# Shaping a minibinder against a tail assembly chaperone

The target is a tail assembly chaperone from Gammaproteobacteria, or possibly one domain of it. Its binding site is a mostly helical, hydrophobic surface bordered by charged residues.

Target sequence: MAKKLEKKVSAESQDDLEILHPERTLTIAGEKITVREYGFVEGLRLRPLAAPFLKALHQVMGSSVALSLEAVLDIIAEHHEIILQLMAVAIDRDEDWLHGLNDPDGNLLLMTWWAVTGPFFLRSVQQRRIAELVASRAQKPEPAGEISTPP

Starting binder, 67 residues: NSSSHLEEVRKQQDKVPAWLRKRLEYKQRKAEEAVEEGAENAVEAVLEAIVYKQSFQFLLILYHAFR

A model of the two together, with the target as the first chain:
């Protein structure tokens, strides 16, 4: 069982390493824009700034209800100022540059930004959820409304 | 007709760059392998796959909205 088609898996792993390249470069408004992951220190600094956006993600991603178009668009609209600041950091540009983008370019950049950096934000959401679960179990049996069950 | 439904779904999936789907598949495969092997990092690998799946689902909605 250990090695089904090991030859094929090895070749895909080499190609997969190239697919896992974290940054993506695209042409926006005639300029080469690289969307990168946040650095370690940047990540520490940006989490307080991103907190309202992370809270909104936590609420919609922690639900068993499927993620809806309305929920996603509402998050983007409500937190657009924070998102623009986060995008500007990831592309190493002034936020004012983003205000000049037309709709297709802005939407493409936003989607690419989420593709590159979304896991960073969602790891923070998952870490928070796990910490809340652990803390609830360490305290005492919760009132019925807060912890549903699994020991 | 159901034919036009399937065509619409296919068009939406075709708009997503292939590297994004392959990245999710890679994370899911690594999680499955870690669990099957009983690796010490199995929990971390599963959490990572969940993170990438949620990121991908969010992104699919953006692609649908913005085309």
């Amino acid at each position: 069982m250990a090695k089904k088609l090991e030859k094929k898996v090895s070749a895909e792993s080499q190609d997969d390493l190239e697919i896992l390249h974290p940054e993506r470069t695209l042409t926006i408004a005639g300029e080469k824009i690289t969307v990168r992951e946040y650095g370690f220190v940047e990540g520490l600094r940006l989490r307080p700034l991103a907190a309202p956006f992370l809270k909104a993600l936590h609420q919609v991603m922690g639900s068993s209800v499927a993620l809806s178009l309305e929920a996603v668009l509402d998050i983007i609209a409500e937190h657009h100022e924070i998102i623009l600041q986060l995008m500007a950091v990831a592309i190493d540009r002034d936020e004012d540059w983003l205000h000049g983008l037309n709709d297709p370019d802005g939407n493409l950049l936003l989607m690419t930004w989420w593709a590159v950096t979304g896991p960073f934000f969602l790891r923070s959401v998952q870490q928070r959820r796990i910490a809340e679960l652990v803390a609830s179990r360490a305290q005492k049996p919760e009132p019925a409304g807060e912890i549903s069950t699994p020991p | 007709n159901s034919s036009s439904h399937l065509e619409e779904v296919r068009k939406q999936q075709d708009k997503v760059p292939a590297w994004l789907r392959k990245r999710l598949e890679y994370k899911q495969r690594k999680a499955e392998e870690a669990v099957e092997e009983g690796a010490e990092n199995a929990v971390e690998a599963v959490l990572e796959a969940i993170v990438y799946k949620q990121s991908f689902q969010f992104l699919l909605i953006l692609y649908h909205a913005f085309r």

The binder's second helix lays F58, L59 and L62 against target W114 and its neighbours, while its first helix reaches target D16, I19, R24 and A115. Nothing here is measured in a laboratory: both structures and outcomes are computed predictions. Each variant is compared with its parent, the best design so far.

## Q57→E

What happens when Q57, in the binder's second helix, becomes glutamate?

Prediction: Binding is expected to stay about the same, and the parent is kept. Either side chain only grazes target L67, so the new charge probably has little to act on.

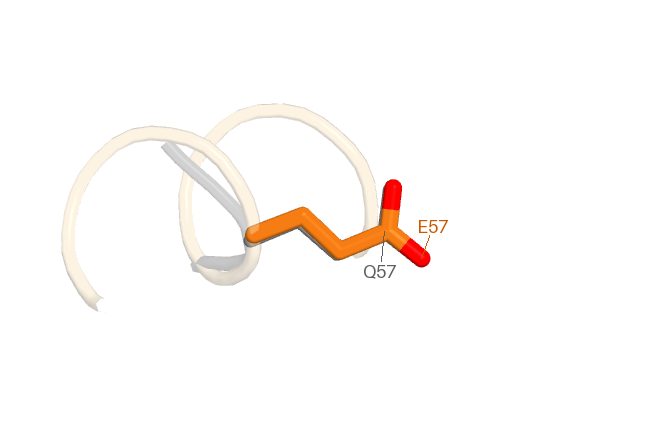
Q57→E, with the old side chain gray and the new one orange; target residues, blue in other close-ups, are too distant to be drawn. In every panel, a dashed line is a polar contact in that particular model; the text counts only contacts that most of the models share.

## R29→P

How does proline fare in place of R29 in the first helix?

Prediction: The change is predicted to impair binding greatly. The salt bridge to target D16 disappears, and although binder Y26 gains a hydrogen bond to D16, binder Y52 loses its bond to target R123. Proline lacks the backbone hydrogen a helix relies on, so distortion may add to the cost.

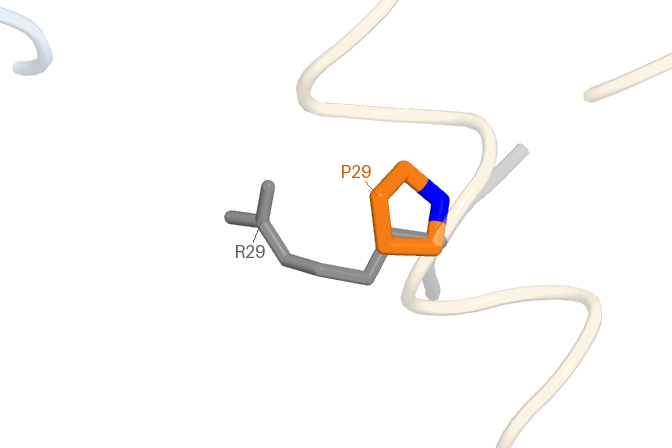
R29→P, with the old binder overlaid on the new pose and no target residue near enough to draw.

## Y26→D, V51→L, S55→D and L62→I

What follows from two aspartates and two hydrophobic swaps at the interface?

Prediction: Together they are predicted to impair binding severely. The variant cannot be placed reliably, so its contacts are unknown. In the parent, S55 hydrogen-bonds to target W114 and rests against P119. A charge may be unwelcome there, but no single change can be blamed.

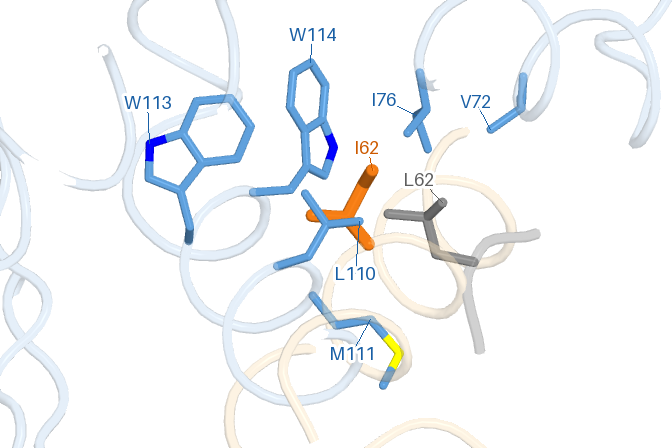
L62→I, overlaid on the parent's pose, with target V72, I76, M111 and W114.

## R29→L, E48→D, F58→L and L59→R

How does the binder respond when two side chains shorten, one arginine leaves and another arrives?

Prediction: This set is predicted to impair binding. Binder D48 keeps the salt bridge to target R123, but L29 cannot pair with target D16. Binder L58 loses target M61, L67 and V72, while R59 keeps target M111 and loses W114 and A115. Thinner hydrophobic packing plausibly outweighs new contacts from binder Q12 and Q13 to target L108.

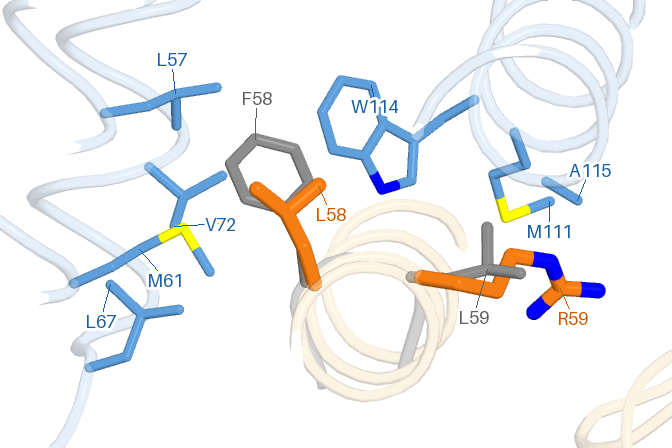
F58→L and L59→R among target L57, M61, L67, V72, M111, W114 and A115.

## W19→N, K30→R, Y52→R and S55→N

What do two asparagines and two arginines do across the helices?

Prediction: They are predicted to impair binding by a wide margin. Binder N19 loses the tryptophan's contact with target A115, and R52 puts a positive charge near target R123, replacing a hydrogen bond. Either could hurt. Binder N55 keeps its bonds to target W114 and adds one to the A115 backbone, while binder position 30 still has no lasting contact.

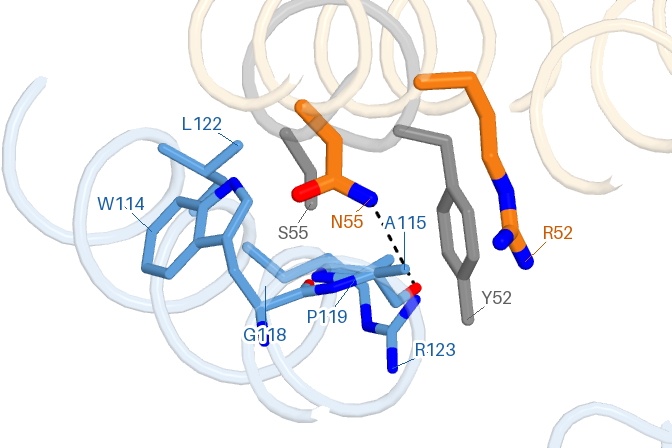
S55→N and Y52→R beside target W114, A115, G118, P119, L122 and R123.

## L62→F

What if the second helix carries an aromatic ring at position 62?

Prediction: Phenylalanine is predicted to impair binding. It retains leucine's contacts with target V72, M111 and W114 and also reaches I76. Nearby, binder A65 meets target L69, but binder F66 leaves target L110. The ring may be too bulky to fit without disturbing its neighbours.

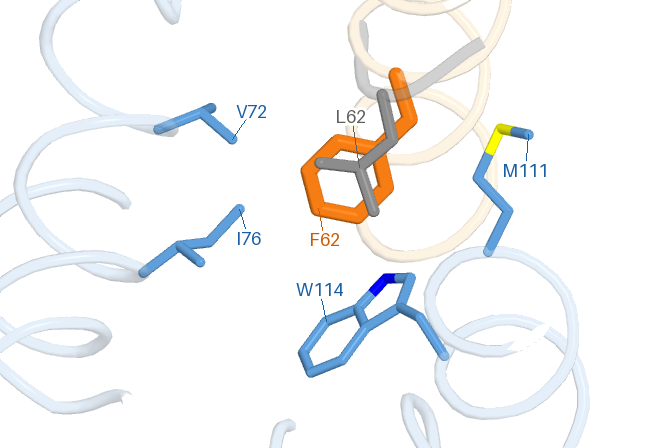
L62→F against target V72, I76, M111 and W114.

## F58→L

What does leucine at binder position 58 do on its own?

Prediction: This change alone is predicted to impair binding. Phenylalanine spans target L57, M61, L67, V72 and W114, whereas leucine reaches only L57 and W114. Binder L62 also loses target V72 and W114, suggesting that the ring both fills a broad pocket and helps seat the next helical turn.

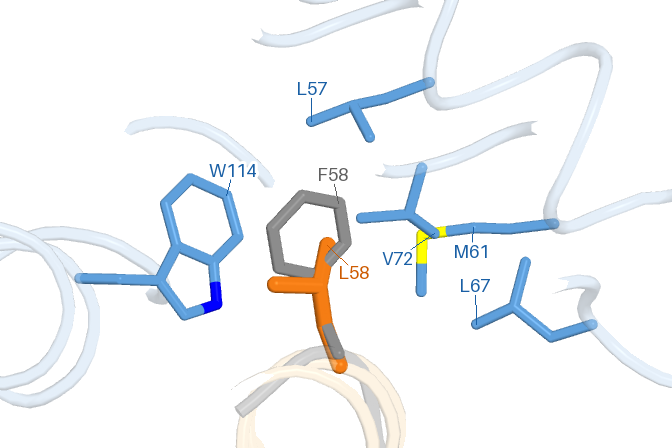
F58→L among target L57, M61, L67, V72 and W114.

## E48→A, Q54→M, L62→E and F66→L

How does the second helix handle a relocated glutamate alongside a new methionine and leucine?

Prediction: The combination is predicted to impair binding sharply. The binder adopts a different pose, with M54 against target V72 and W114. Binder A48 loses the salt bridge to target R123, and L66 has no lasting contact. Binder E62 hydrogen-bonds to target N107 but lies near the like-charged D103. Its charge probably suits leucine's hydrophobic patch poorly, though that effect is not isolated.

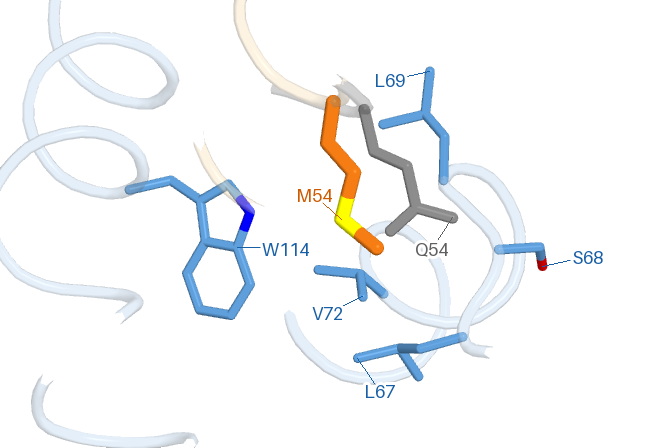
Q54→M near target L67, S68, L69, V72 and W114, with the old binder overlaid on the new pose.

## E36→A

Does trimming E36 in the first helix to alanine matter?

Prediction: Computed binding is essentially unchanged, so the starting design remains the parent. Neither residue makes lasting contact with the target, which fits the lack of effect.

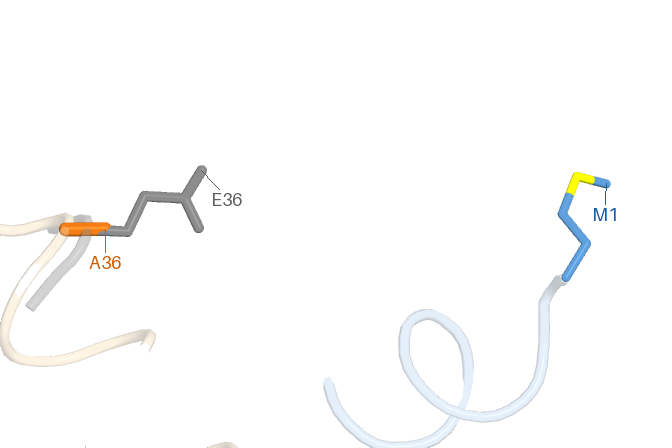
E36→A with target M1.

## V16→T

What comes of giving binder position 16 a hydroxyl group at much the same size?

Prediction: Threonine is predicted to improve binding, and this variant becomes the parent. Unlike valine, it settles against target M111. Earlier in the helix, binder H5 gains a hydrogen bond to target D105, and binder V9 meets target P104 and L108. This wider footprint seems to outweigh the hydrogen bonds lost from binder R23 to target A115 and from binder Y52 to target R123.

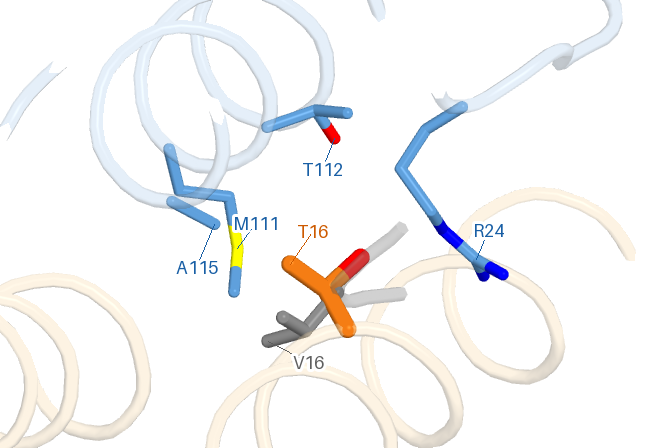
V16→T near target R24, M111, T112 and A115, with the old binder overlaid on the new pose.

## R23→Y, R29→N, V51→N and A65→Q

What is the effect of neutral polar residues at these four positions?

Prediction: They are predicted to impair binding heavily, and no dependable pose emerges. In the new parent, R23 forms a salt bridge with target E37, and V51 nestles among target P119, L122, R123 and Q126. Losing that charge and that hydrophobic group may matter most, since binder R29 and A65 only brush the target.

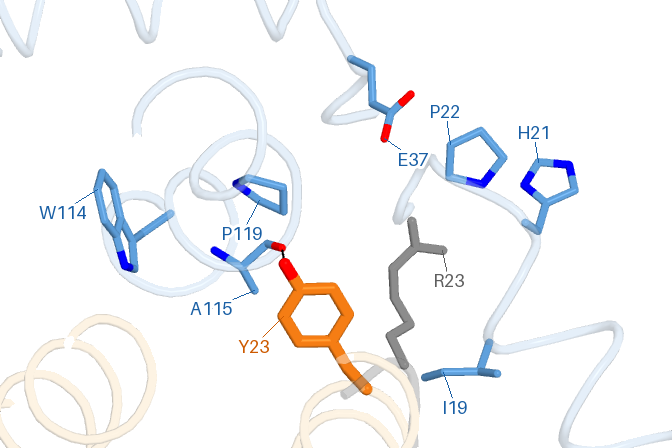
R23→Y with target I19, H21, P22 and E37.

## K15→Q, T16→S, V51→M and F58→I

How do four fairly conservative changes add up?

Prediction: Their net effect is predicted to impair binding. Binder Q15 gains a hydrogen bond to target R24, but S16 only skims target M111 and M51 loses target P119. Binder I58 holds just L67 and W114 of its target pocket. Looser packing is a likely cause, echoing leucine at position 58.

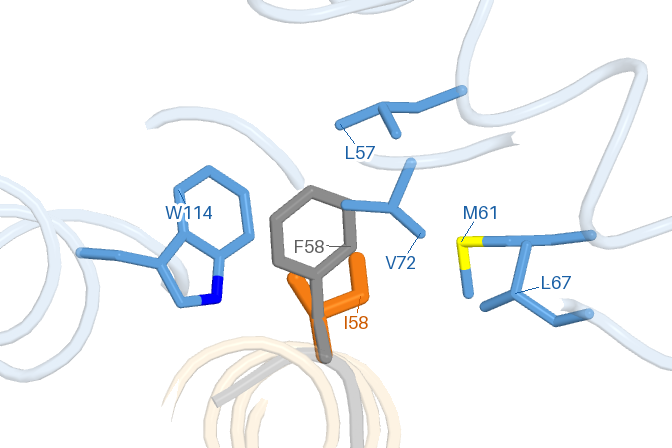
F58→I among target L57, M61, L67, V72 and W114.

## V9→S, Q12→V, R29→Y and F58→P

What happens when three changes in the first helix accompany a proline in the second?

Prediction: A large loss of binding is predicted. The pose shifts, binder positions 9 and 12 let go of target L108, and Y29 finds no lasting partner. Binder P58 touches target L69 and V72 but no longer W114. Both helices lose packing, and proline may also bend the second.

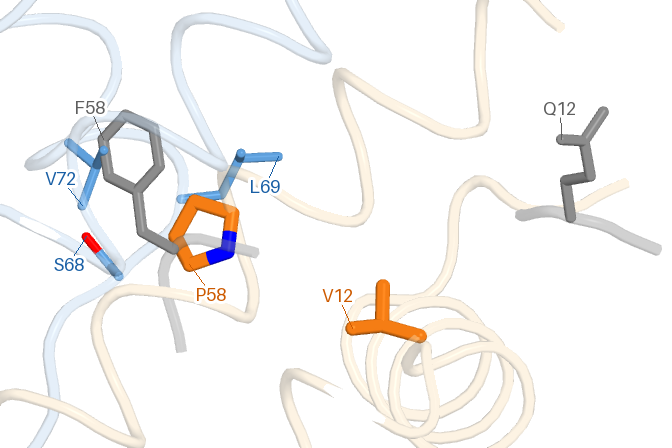
F58→P and Q12→V with target S68, L69 and V72, the old binder overlaid on the new pose.

## K15→Q, R29→H, V51→L and L59→P

And if proline goes to position 59, together with these three other changes?

Prediction: The set is predicted to impair binding greatly, leaving no trustworthy pose. The parent's L59 lies against target M111, W114 and A115, so proline could remove central packing and disrupt the helix at once. Binder K15 and R29 hardly engage the target, but the larger residue at position 51 may contribute.

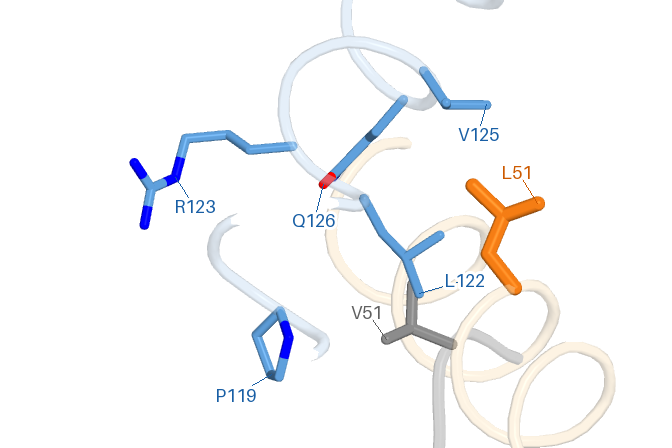
V51→L with target P119, L122, R123, V125 and Q126.

## E8→L

What does leucine do in place of E8, early in the first helix?

Prediction: It is predicted to impair binding. Neither residue has a lasting target contact, yet binder H5 loses target D105, and binder V9 loses target P104 and L108. Binder R23 regains its bond to the target's A115 backbone. The effect appears indirect, and the contacts do not reveal how position 8 causes it.

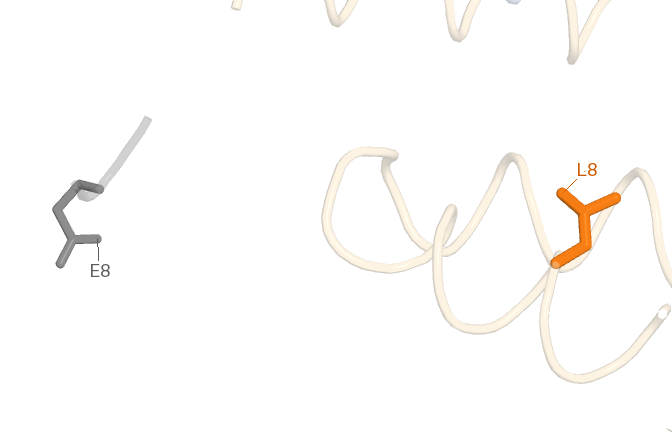
E8→L, with the old binder overlaid on the new pose and no target residue within drawing range.

## L62→I

How does isoleucine alone compare with leucine at binder position 62?

Prediction: Modelled binding holds about level, and the parent keeps leucine. Isoleucine preserves contact with target M111 and W114 while trading V72 for I76. The site seems to accept either aliphatic shape more readily than phenylalanine's ring.

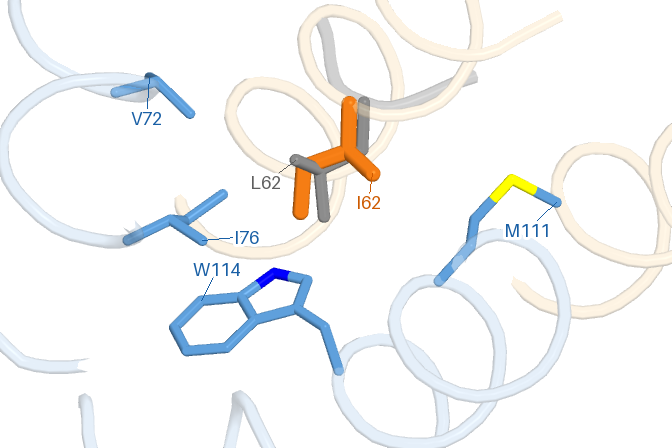
L62→I against target V72, I76, M111 and W114.

## K11→L, Q12→S, Q13→M and P17→L

What results from reworking the stretch around binder T16?

Prediction: These changes are predicted to improve binding, and all four pass into the new parent. Binder M13 keeps glutamine's contacts with target L108 and M111 and adds N107. Binder S12 retains target L108 but gives up L26 and T27, while binder T16 gains a hydrogen bond to target T112. Neither new leucine has a lasting contact. Methionine may suit this largely hydrophobic patch, and removing proline may steady the helix, but their contributions cannot be separated.

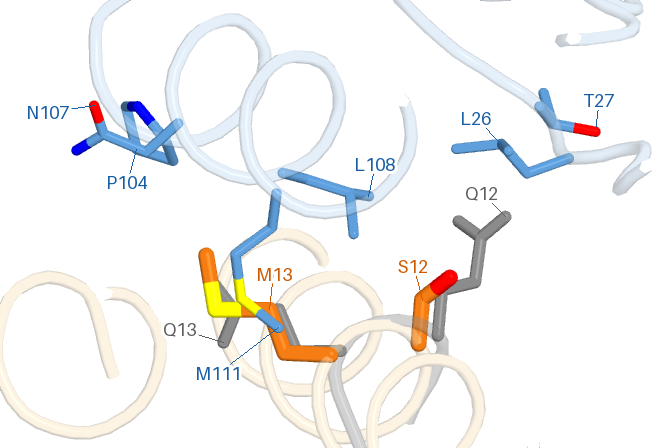
Q13→M and Q12→S near target L26, T27, P104, N107, L108 and M111.

## H5→N, S12→L, L62→I and F66→L

How do these changes near both ends of the binder play out?

Prediction: They are predicted to impair binding, so the parent stands. Binder N5 loses the hydrogen bond to target D105, L66 loses target L110, and T16 no longer bonds to target T112. Binder L12 still meets target L108. Since L62→I alone is neutral in the previous parent, the other changes are likelier causes.

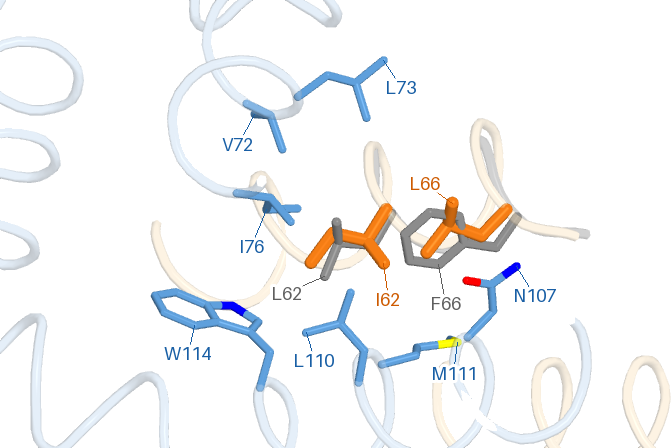
L62→I and F66→L among target V72, L73, I76, N107, L110, M111 and W114.

## What does this target want from a binder?

The best design carries K11→L, Q12→S, Q13→M, V16→T and P17→L. It is predicted to bind far better than the start, with a confidently modelled interface.

Final sequence: NSSSHLEEVRLSMDKTLAWLRKRLEYKQRKAEEAVEEGAENAVEAVLEAIVYKQSFQFLLILYHAFR

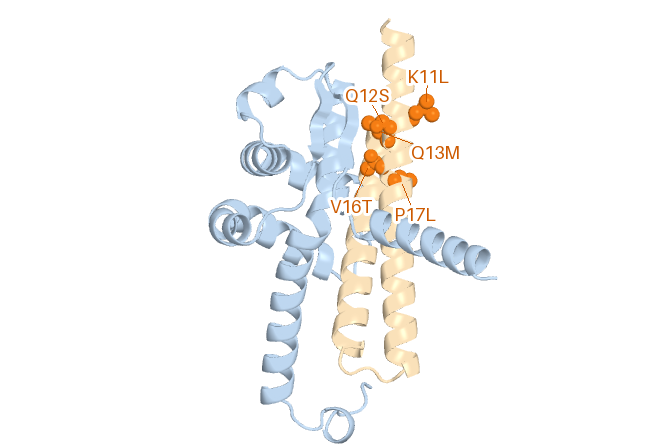
The final complex, with the target pale blue, the binder pale orange and side chains that differ from the start as orange spheres.

The predictions favor a hydrophobic core on the binder's second helix, gathered around target W114: phenylalanine at 58, leucine at 59, and leucine or isoleucine at 62. Beside it, the best design keeps a small S55 bonded to target W114, a compact V51 against target P119, and an acidic E48 paired with target R123. Of these positions, only 58 and 62 are tested singly.

On the first helix, they favor extended contact along target P104 to T112, through hydrogen bonds from binder H5 and T16 and hydrophobic packing by V9 and M13. Binder W19 covers target R24 and A115.

They disfavor smaller side chains at binder position 58, phenylalanine at 62 and leucine at 8, even though that last position has no lasting target contact. Every variant that adds a helical proline, or a charge at 55, 59 or 62, is also predicted to bind less well, although most of that evidence comes from combined changes.